Designing an antibody against a kinesin light chain

The target is a kinesin light chain from Rotaria, possibly a single domain of it: MGEYSKALEFYEKSNKIFEISLPPTHPNLAASYNNIGGVYDSMGEYSKALSYLEKALKIREKALPPTHPDLAASYNNIGGVYDSMGEYSKALDYIEKSRKI

The starting antibody Fv, numbered sequentially along each chain, is: VH: DVQLQESGPSLVKPSQTLSLTCSVTGDSVTNNAWSWIRKFPGNRLEYMGYVLIDGTTNYNPSLKSRISITRDTSKNQYYLDLNSVTTEDTATYYCANRGGKYWGQGTLVTVSA VL: DIVLTQSPATLSVTPGNSVSLSCRASQSVSIGLHWYQQKSHESPRLLIKFANMLVSGIPSRFSGSGSGTDFTLSINSVETEDFGMYFCQQRYEDIPTFGGGTKLEIK

Computed backbone of the complex, before any changes:
């Protein structure tokens, strides 16, 4: 658990810099949210994980064509968190969206 | 990380209620969906039912009148009650999260006169 | 209920060779098909979720494929630690069902 806390502290500091310095639809900002969401998922903090992964998805939906592989990755990541929570119906919905890309 | 441990009797007489406890550590029992699964002699697995995060339960129709799954948030545990057991209920019982990532070690329950 | 039929029931293999295990569903389960390994005296271990997603910590020699009714678990270059039972599970319906299993044993 200490390793996740150190990684999270670093990622959140980096994310604050990106939020200030990058346009709101910049791919590095989406990647930053995705990384933070992944750490929270690994920690079992699923509500926080979804919050960050949905921020990444919203950026990618605005910035990318509907067939872009990064959109598929965002759907897959959100579906993975719902699966970790045992919310299978929501997990399946997101994973099916990912597979259609 | 998340760990599950079954506890309860290893021997139950026919017609009695089988009661098992799953102790959850590393996460809150209200932060996941939790299930009971059993393995019969001969390696057949049966999914018995689950309780969702919101407390809603769903039971295998083959067990619906005999099964109850409940939670105790203060003890961070969830439970299986299986009424009116017969020798056909002899199995290894597992607690697991619904997603299948976390499993207890399993507990053999024998139903015998 | 959705019946899952696994074949073969027993598969004998020399370590180093590759194998494929089959799971067939009686009706479509889309991608809601998962694979477990269970060794003697152990709990089931999730290998593959949603037909083809490798679970973190599972060796990359495991892979899954299929959708709908026909699914395959592949093990590239079987290792001695891989022997045991393999089960498919559908979670497309509210109450999951399991296949009857395939025993992977040393030839």
């Amino acid at each position: 658990m200490g390793e996740y806390s150190k990684a999270l502290e670093f990622y959140e500091k980096s994310n604050k810099i990106f939020e200030i310095s990058l346009p709101p639809t910049h791919p590095n900002l989406a990647a930053s949210y995705n990384n933070i969401g992944g750490v929270y998922d690994s920690m079992g903090e699923y509500s926080k994980a979804l919050s960050y992964l949905e921020k990444a998805l919203k950026i990618r939906e605005k910035a990318l064509p509907p067939t872009h592989p990064d959109l598929a990755a965002s759907y897959n990541n959100i579906g993975g968190v719902y699966d970790s929570m045992g919310e299978y119906s929501k997990a399946l919905d997101y994973i099916e969206k990912s597979r259609k890309i | 990380d998340v760990q599950l441990q079954e506890s309860g009797p290893s021997l139950v007489k026919p017609s009695q209620t089988l009661s098992l406890t799953c102790s959850v550590t590393g996460d809150s029992v209200t932060n996941n969906a939790w299930s009971w699964i059993r393995k019969f002699p001969g390696n057949r697995l049966e999914y018995m039912g689950y309780v969702l995060i919101d407390g809603t339960t769903n039971y295998n129709p083959s067990l619906k009148s005999r099964i109850s799954i409940t939670r105790d948030t203060s003890k961070n545990q969830y439970y299986l009650d299986l009424n009116s057991v017969t020798t056909e209920d002899t199995a290894t019982y597992y607690c697991a999260n619904r997603g299948g990532k976390y499993w207890g070690q399993g507990t053999l329950v024998t139903v015998s006169a | 209920d959705i019946v899952l039929t696994q074949s073969p029931a027993t598969l004998s293999v020399t370590p180093g060779n590759s194998v494929s295990l089959s799971c067939r569903a009686s009706q479509s389960v889309s991608i809601g098909l998962h694979w477990y390994q269970q060794k003697s005296h152990e709990s089931p271990r999730l290998l593959i979720k949603f037909a083809n997603m490798l679970v973190s910590g599972i060796p990359s020699r495991f892979s899954g494929s299929g959708s709908g009714t026909d699914f395959t678990l592949s093990i590239n270059s079987v290792e001695t630690e891989d022997f045991g039972m393999y089960f498919c599970q559908q979670r497309y319906e509210d109450i999951p069902t399991f296949g009857g299993g395939t025993k992977l044993e040393i030839k």

All structures and rankings here are computed predictions, and none has been tested by experiment.

What happens when heavy-chain lysine 101 changes to aspartate and light-chain glycine 32 to serine? The design ranks lower than the starting antibody, which remains the running best. Lys101 had no steady target contact, and Gly32 only grazed target Tyr88 and Leu92. The mutant cannot be placed reliably on the target, so contacts offer no explanation.

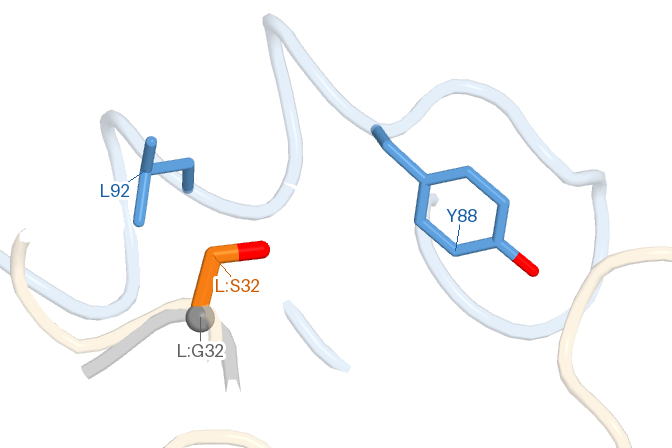
Light-chain glycine 32 to serine near target Tyr88 and Leu92, with the old side chain gray, the new one orange and target residues blue. Dashes in these pictures mark polar contacts in a single prediction; a bond that most other predictions lack is treated as absent in the text.

What if light-chain glycine 32 to serine is paired with heavy-chain asparagine 58 to glycine? This design ranks higher and becomes the running best. In CDR-L1, Ser32 rests against target Leu92, perhaps filling a small gap, while position 58 has no steady contact either way. Heavy-chain Arg98 gains target Tyr88 and light-chain Phe50 gains Ala91, though heavy-chain Asn32 and Ala33 lose hydrogen bonds. In hindsight, Asp101 is the likelier cause of the earlier drop.

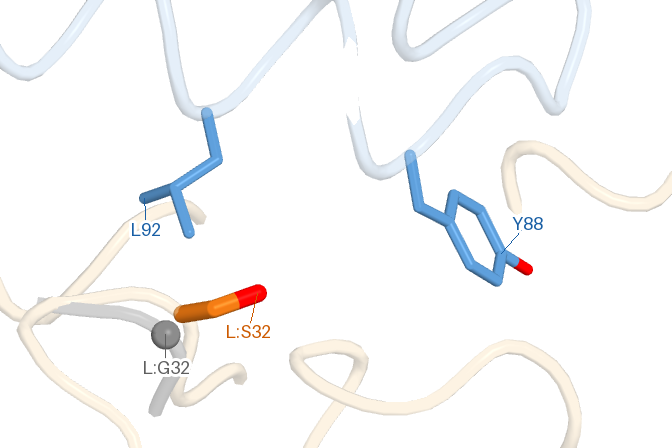
Light-chain glycine 32 to serine beside target Tyr88 and Leu92.

How do light-chain isoleucine 31 to lysine and tyrosine 92 to aspartate fare? They rank far lower and are dropped, with no dependable binding position predicted. Ile31 lay against target Leu92, Ile95, Glu96 and Arg99, and Tyr92 against Leu92. Bringing charges to this largely nonpolar helical patch is probably costly.

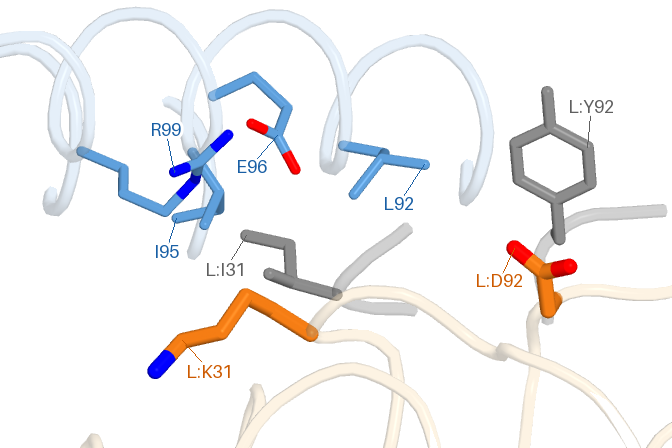
Light-chain isoleucine 31 to lysine and tyrosine 92 to aspartate, with target Leu92, Ile95, Glu96 and Arg99.

What follows from heavy-chain leucine 52 to lysine and glycine 99 to proline? The design ranks far higher, and both mutations join the running best. In CDR-H2, Leu52 only brushed the target's loop, whereas Lys52 forms a salt bridge with Glu87. In CDR-H3, Gly99 skimmed target Asp83, whereas Pro99 sits against Ser84 and Gly86 and may stiffen its own loop. Either mutation could contribute.

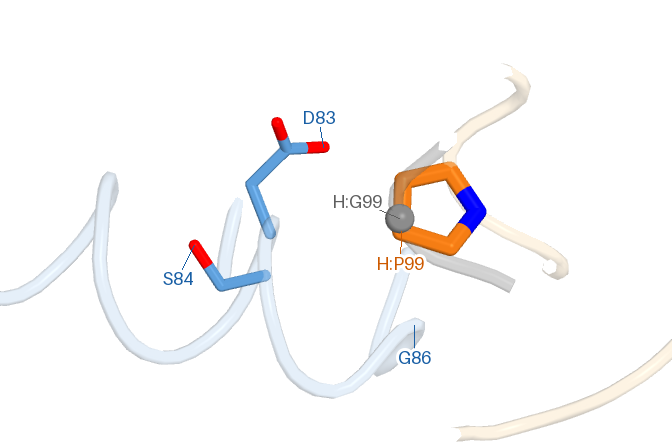
Heavy-chain glycine 99 to proline near target Asp83, Ser84 and Gly86.

What about heavy-chain proline 99 to arginine, with light-chain serine 32 to glycine? The pair ranks far lower and is discarded. Arg99 gains a salt bridge to target Asp83 and hydrogen bonds to Ser84 and Tyr88, but leaves Gly86. Gly32 almost loses target Leu92, while light-chain Phe50 and Pro96 lose Ala91 and Tyr88, respectively. The new polar bonds apparently cannot offset the looser fit.

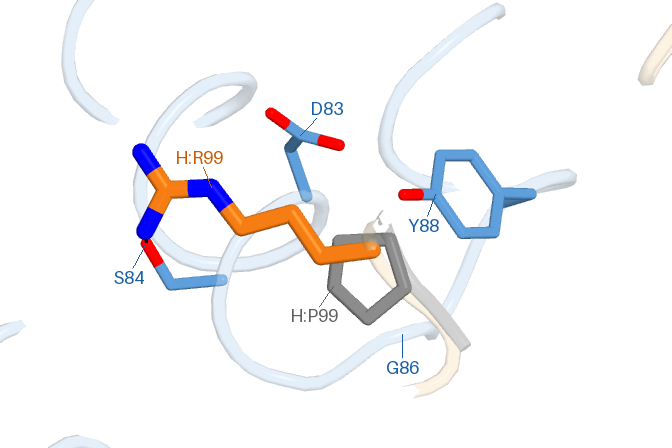
Heavy-chain proline 99 to arginine, with target Asp83, Ser84, Gly86 and Tyr88.

Where do heavy-chain lysine 52 to histidine and light-chain arginine 91 to phenylalanine leave the design? It ranks far lower, and its placement is uncertain. Lys52 and Arg91 formed salt bridges with target Glu87 and Asp83, respectively. Histidine is mostly neutral and phenylalanine uncharged, so these acids probably lose their partners.

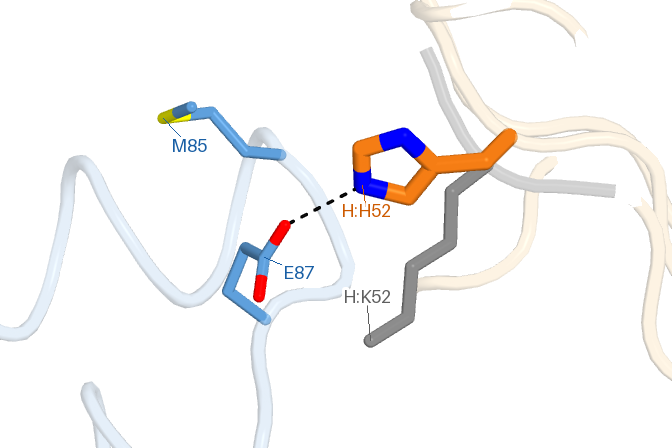
Heavy-chain lysine 52 to histidine near target Met85 and Glu87.

What comes of light-chain isoleucine 31 to alanine and arginine 91 to lysine? This combination ranks lower and is set aside. Ala31 keeps only target Arg99, giving up Leu92, Ile95 and Glu96. Lys91 still meets target Tyr88 but loses the Asp83 salt bridge, suggesting that arginine's reach and shape matter alongside its charge.

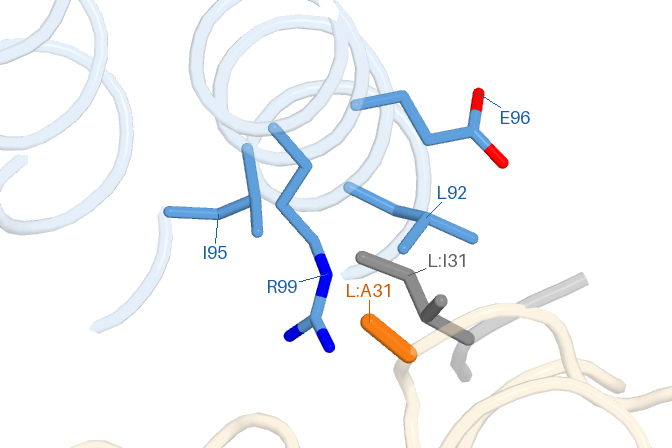
Light-chain isoleucine 31 to alanine, with target Leu92, Ile95, Glu96 and Arg99.

How does the ranking respond to heavy-chain threonine 56 to isoleucine and proline 99 to glutamine? It stays about level, so the running best stands. Position 56 has no steady contact before or after. Gln99 keeps target Ser84 and trades Gly86 for a hydrogen bond to Asp83, seemingly an even exchange.

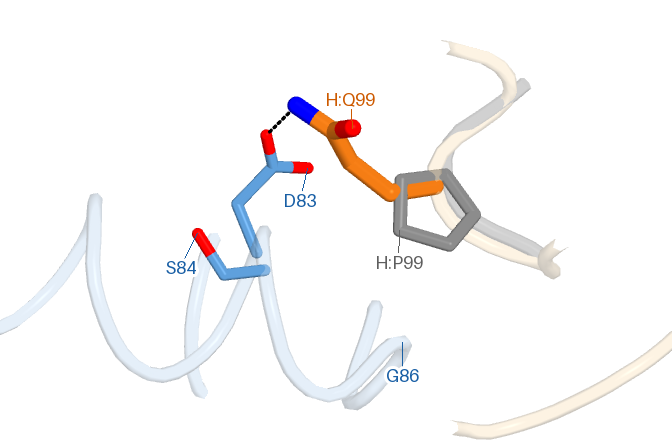
Heavy-chain proline 99 to glutamine near target Asp83, Ser84 and Gly86.

What if heavy-chain isoleucine 53 and light-chain isoleucine 31 both change to glutamate? The design ranks lower and is not kept. Ile53 covered target Tyr46 and Met85, but Glu53 merely grazes Tyr46. Glu31 gains a salt bridge with target Arg99 while losing Leu92 and Glu96. Nonpolar coverage seems worth more here than the added charge pair.

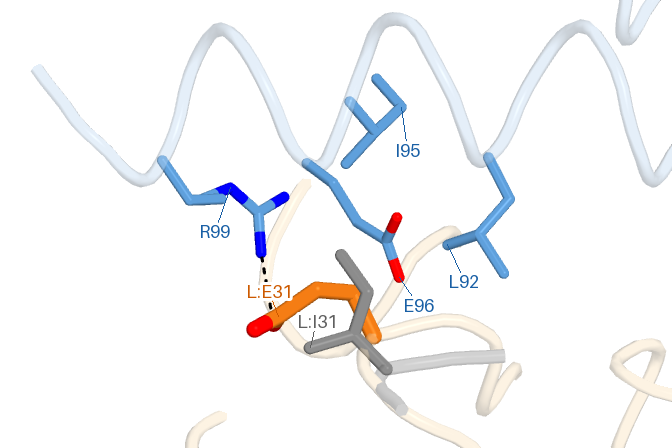
Light-chain isoleucine 31 to glutamate, with target Leu92, Ile95, Glu96 and Arg99.

What do heavy-chain lysine 52 to glycine and light-chain serine 32 to glutamate do? Together they rank far lower, and no trustworthy complex emerges. Glycine cannot supply the salt bridge to target Glu87, and glutamate may be too large and charged for serine's place against target Leu92.

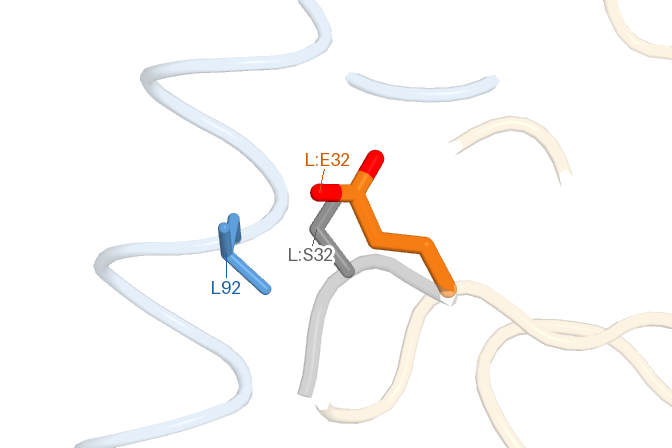
Light-chain serine 32 to glutamate beside target Leu92.

How does a design with heavy-chain isoleucine 53 to leucine and light-chain phenylalanine 50 to serine compare? It ranks far lower than the running best. Phe50, in CDR-L2, spanned target Asp83, Ala91, Leu92 and Ile95, while little Ser50 scarcely reaches Ile95. Leu53 loses target Tyr46 and most contact with Met85, hinting that shape matters even between similar nonpolar residues.

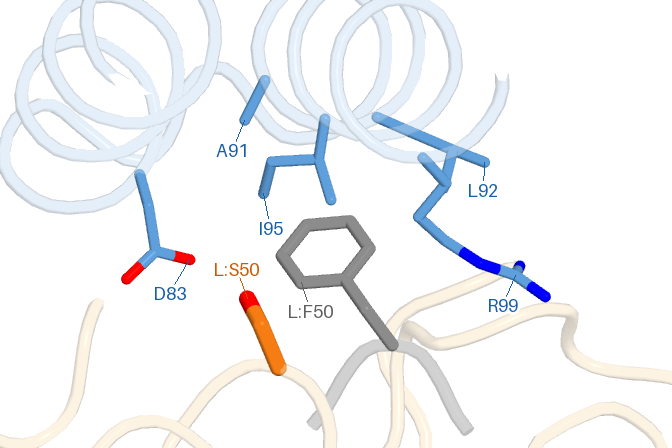
Light-chain phenylalanine 50 to serine, with target Asp83, Ala91, Leu92, Ile95 and Arg99.

What is the effect of heavy-chain alanine 33 to leucine with light-chain serine 30 to glutamate? The result ranks far lower, with no well-defined fit. Ala33 lay just beside target Met85 and Gly86, where leucine may lack room. Ser30 hydrogen-bonded to target Glu96, which would probably repel another glutamate.

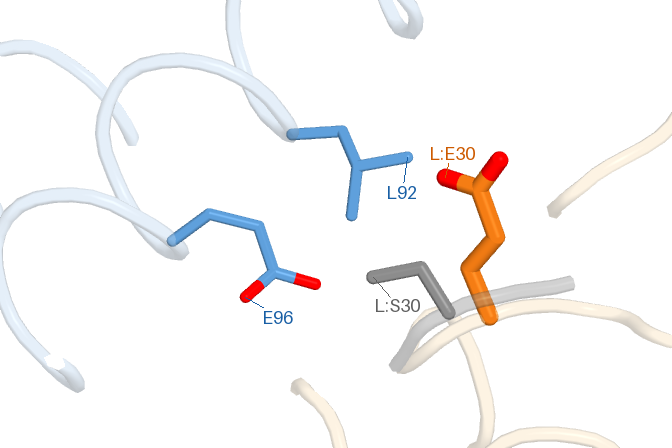
Light-chain serine 30 to glutamate near target Leu92 and Glu96.

What happens with heavy-chain arginine 98 to alanine and light-chain serine 30 to aspartate? These also rank far lower. Ala98 retains target Tyr88 but loses arginine's hydrogen bond to the Gly86 backbone. Asp30 replaces the hydrogen bond to target Glu96 with a close approach of like charges. Light-chain Lys49 loses its salt bridge to target Asp83 too, so the cost is probably shared.

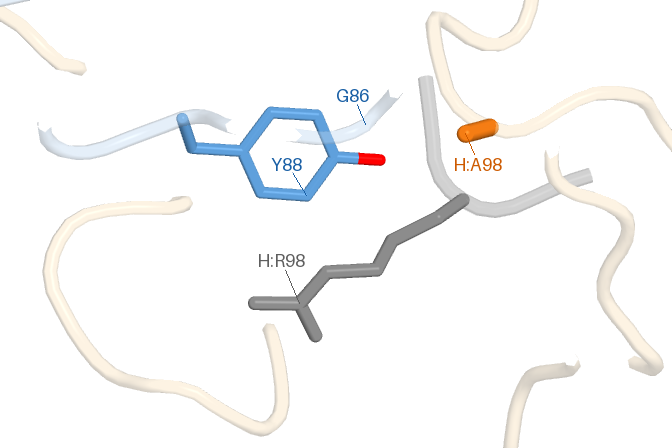
Heavy-chain arginine 98 to alanine near target Gly86 and Tyr88.

How do light-chain arginine 91 to phenylalanine and glutamate 93 to leucine, both in CDR-L3, perform? The design ranks far lower. Phe91 still touches target Tyr88 but cannot form a salt bridge with Asp83, and Leu93 loses glutamate's faint Tyr88 contact. Every design that replaces Arg91 has ranked lower, suggesting that its bridge matters, although it never changes alone.

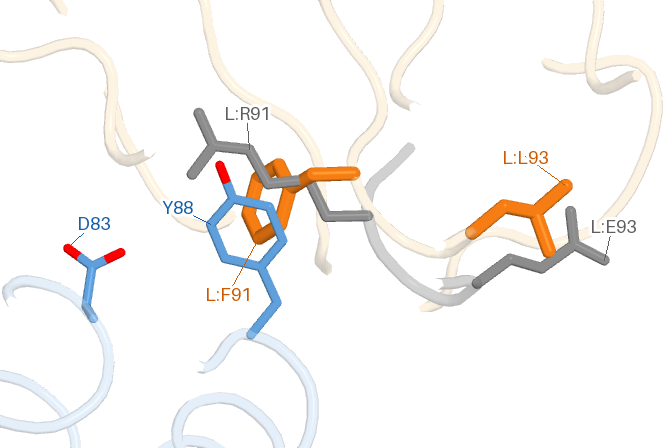
Light-chain arginine 91 to phenylalanine and glutamate 93 to leucine, with target Asp83 and Tyr88.

What about light-chain serine 32 to glutamate with phenylalanine 50 to leucine? This pair ranks far lower, and the prediction cannot position it with confidence. Both original residues touched target Leu92. Leucine may cover less of the helix than the ring did, but Glu32 appeared in an earlier poorly placed design and could account for the drop itself.

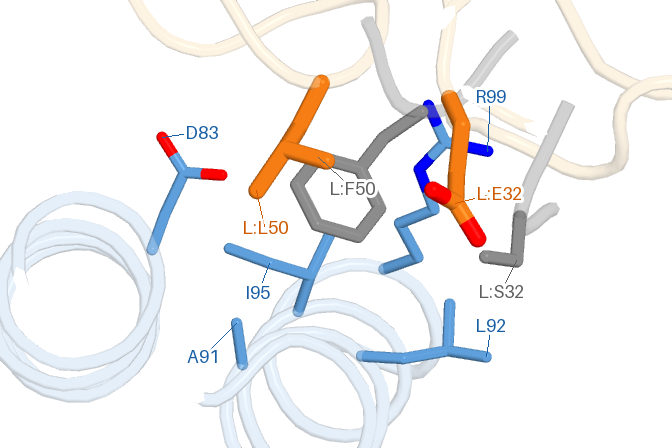
Light-chain phenylalanine 50 to leucine and serine 32 to glutamate, with target Asp83, Ala91, Leu92, Ile95 and Arg99.

Where does heavy-chain asparagine 32 to glutamine, with proline 99 to arginine, rank? It comes out far lower. Position 32 only skims target Ser84 either way, while Arg99 hydrogen-bonds to Ser84 and Tyr88 but leaves Gly86. As in the other Arg99 design, light-chain Phe50 and Pro96 lose contacts, suggesting that this large side chain displaces its neighbors.

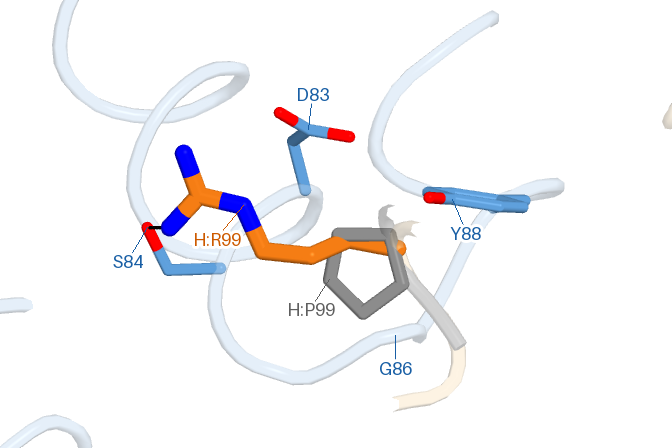
Heavy-chain proline 99 to arginine, with target Asp83, Ser84, Gly86 and Tyr88.

What results from heavy-chain proline 99 to valine and light-chain proline 96 to threonine? The ranking is essentially unchanged, and neither is carried forward. Val99 keeps target Ser84 but not Gly86, and Thr96 meets target Tyr88 as proline did. Neither proline's ring appears essential.

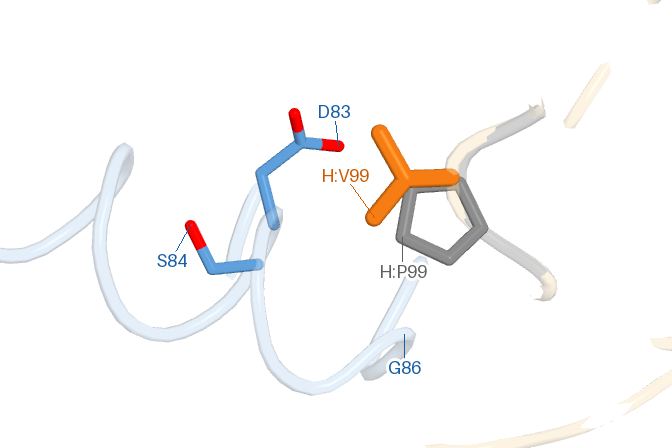
Heavy-chain proline 99 to valine near target Asp83, Ser84 and Gly86.

The best design overall carries heavy-chain leucine 52 to lysine, asparagine 58 to glycine and glycine 99 to proline, plus light-chain glycine 32 to serine. It ranks far higher than the start, and its predicted interface is moderately confident.

Its sequence is: VH: DVQLQESGPSLVKPSQTLSLTCSVTGDSVTNNAWSWIRKFPGNRLEYMGYVKIDGTTGYNPSLKSRISITRDTSKNQYYLDLNSVTTEDTATYYCANRPGKYWGQGTLVTVSA VL: DIVLTQSPATLSVTPGNSVSLSCRASQSVSISLHWYQQKSHESPRLLIKFANMLVSGIPSRFSGSGSGTDFTLSINSVETEDFGMYFCQQRYEDIPTFGGGTKLEIK

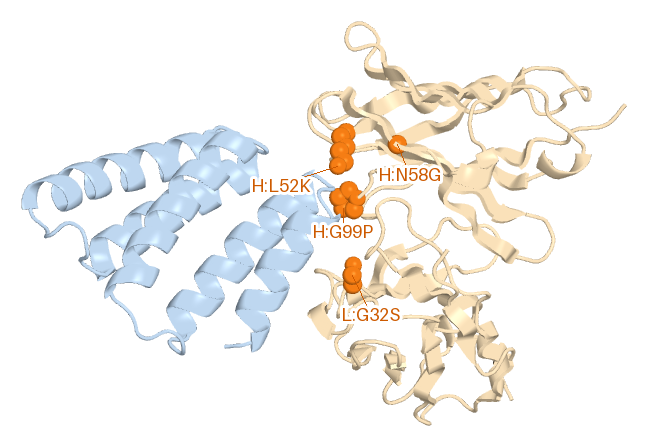
The whole final complex, with the target pale blue, the binder pale orange and side chains that differ from the start as orange spheres.

Although the mutations were all tested in pairs, the predictions favor a consistent pattern. The target's helical patch at Ala91, Leu92 and Ile95 wants nonpolar cover from light-chain Ile31, Phe50 and Tyr92, with a small serine at light-chain 32. Its acids want positive partners: light-chain Arg91 and Lys49 for Asp83, and heavy-chain Lys52 for Glu87. Heavy-chain Arg98 holds target Gly86 and Tyr88, Ile53 covers Tyr46 and Met85, and light-chain Ser30 offers Glu96 a neutral hydrogen bond. Heavy-chain 99 accepts proline, valine or glutamine.

The predictions disfavor arginine at heavy-chain 99, acids at light-chain 30 or 32, losing the salt bridges to target Asp83 and Glu87, and shrinking or charging the side chains that cover the target's nonpolar surfaces.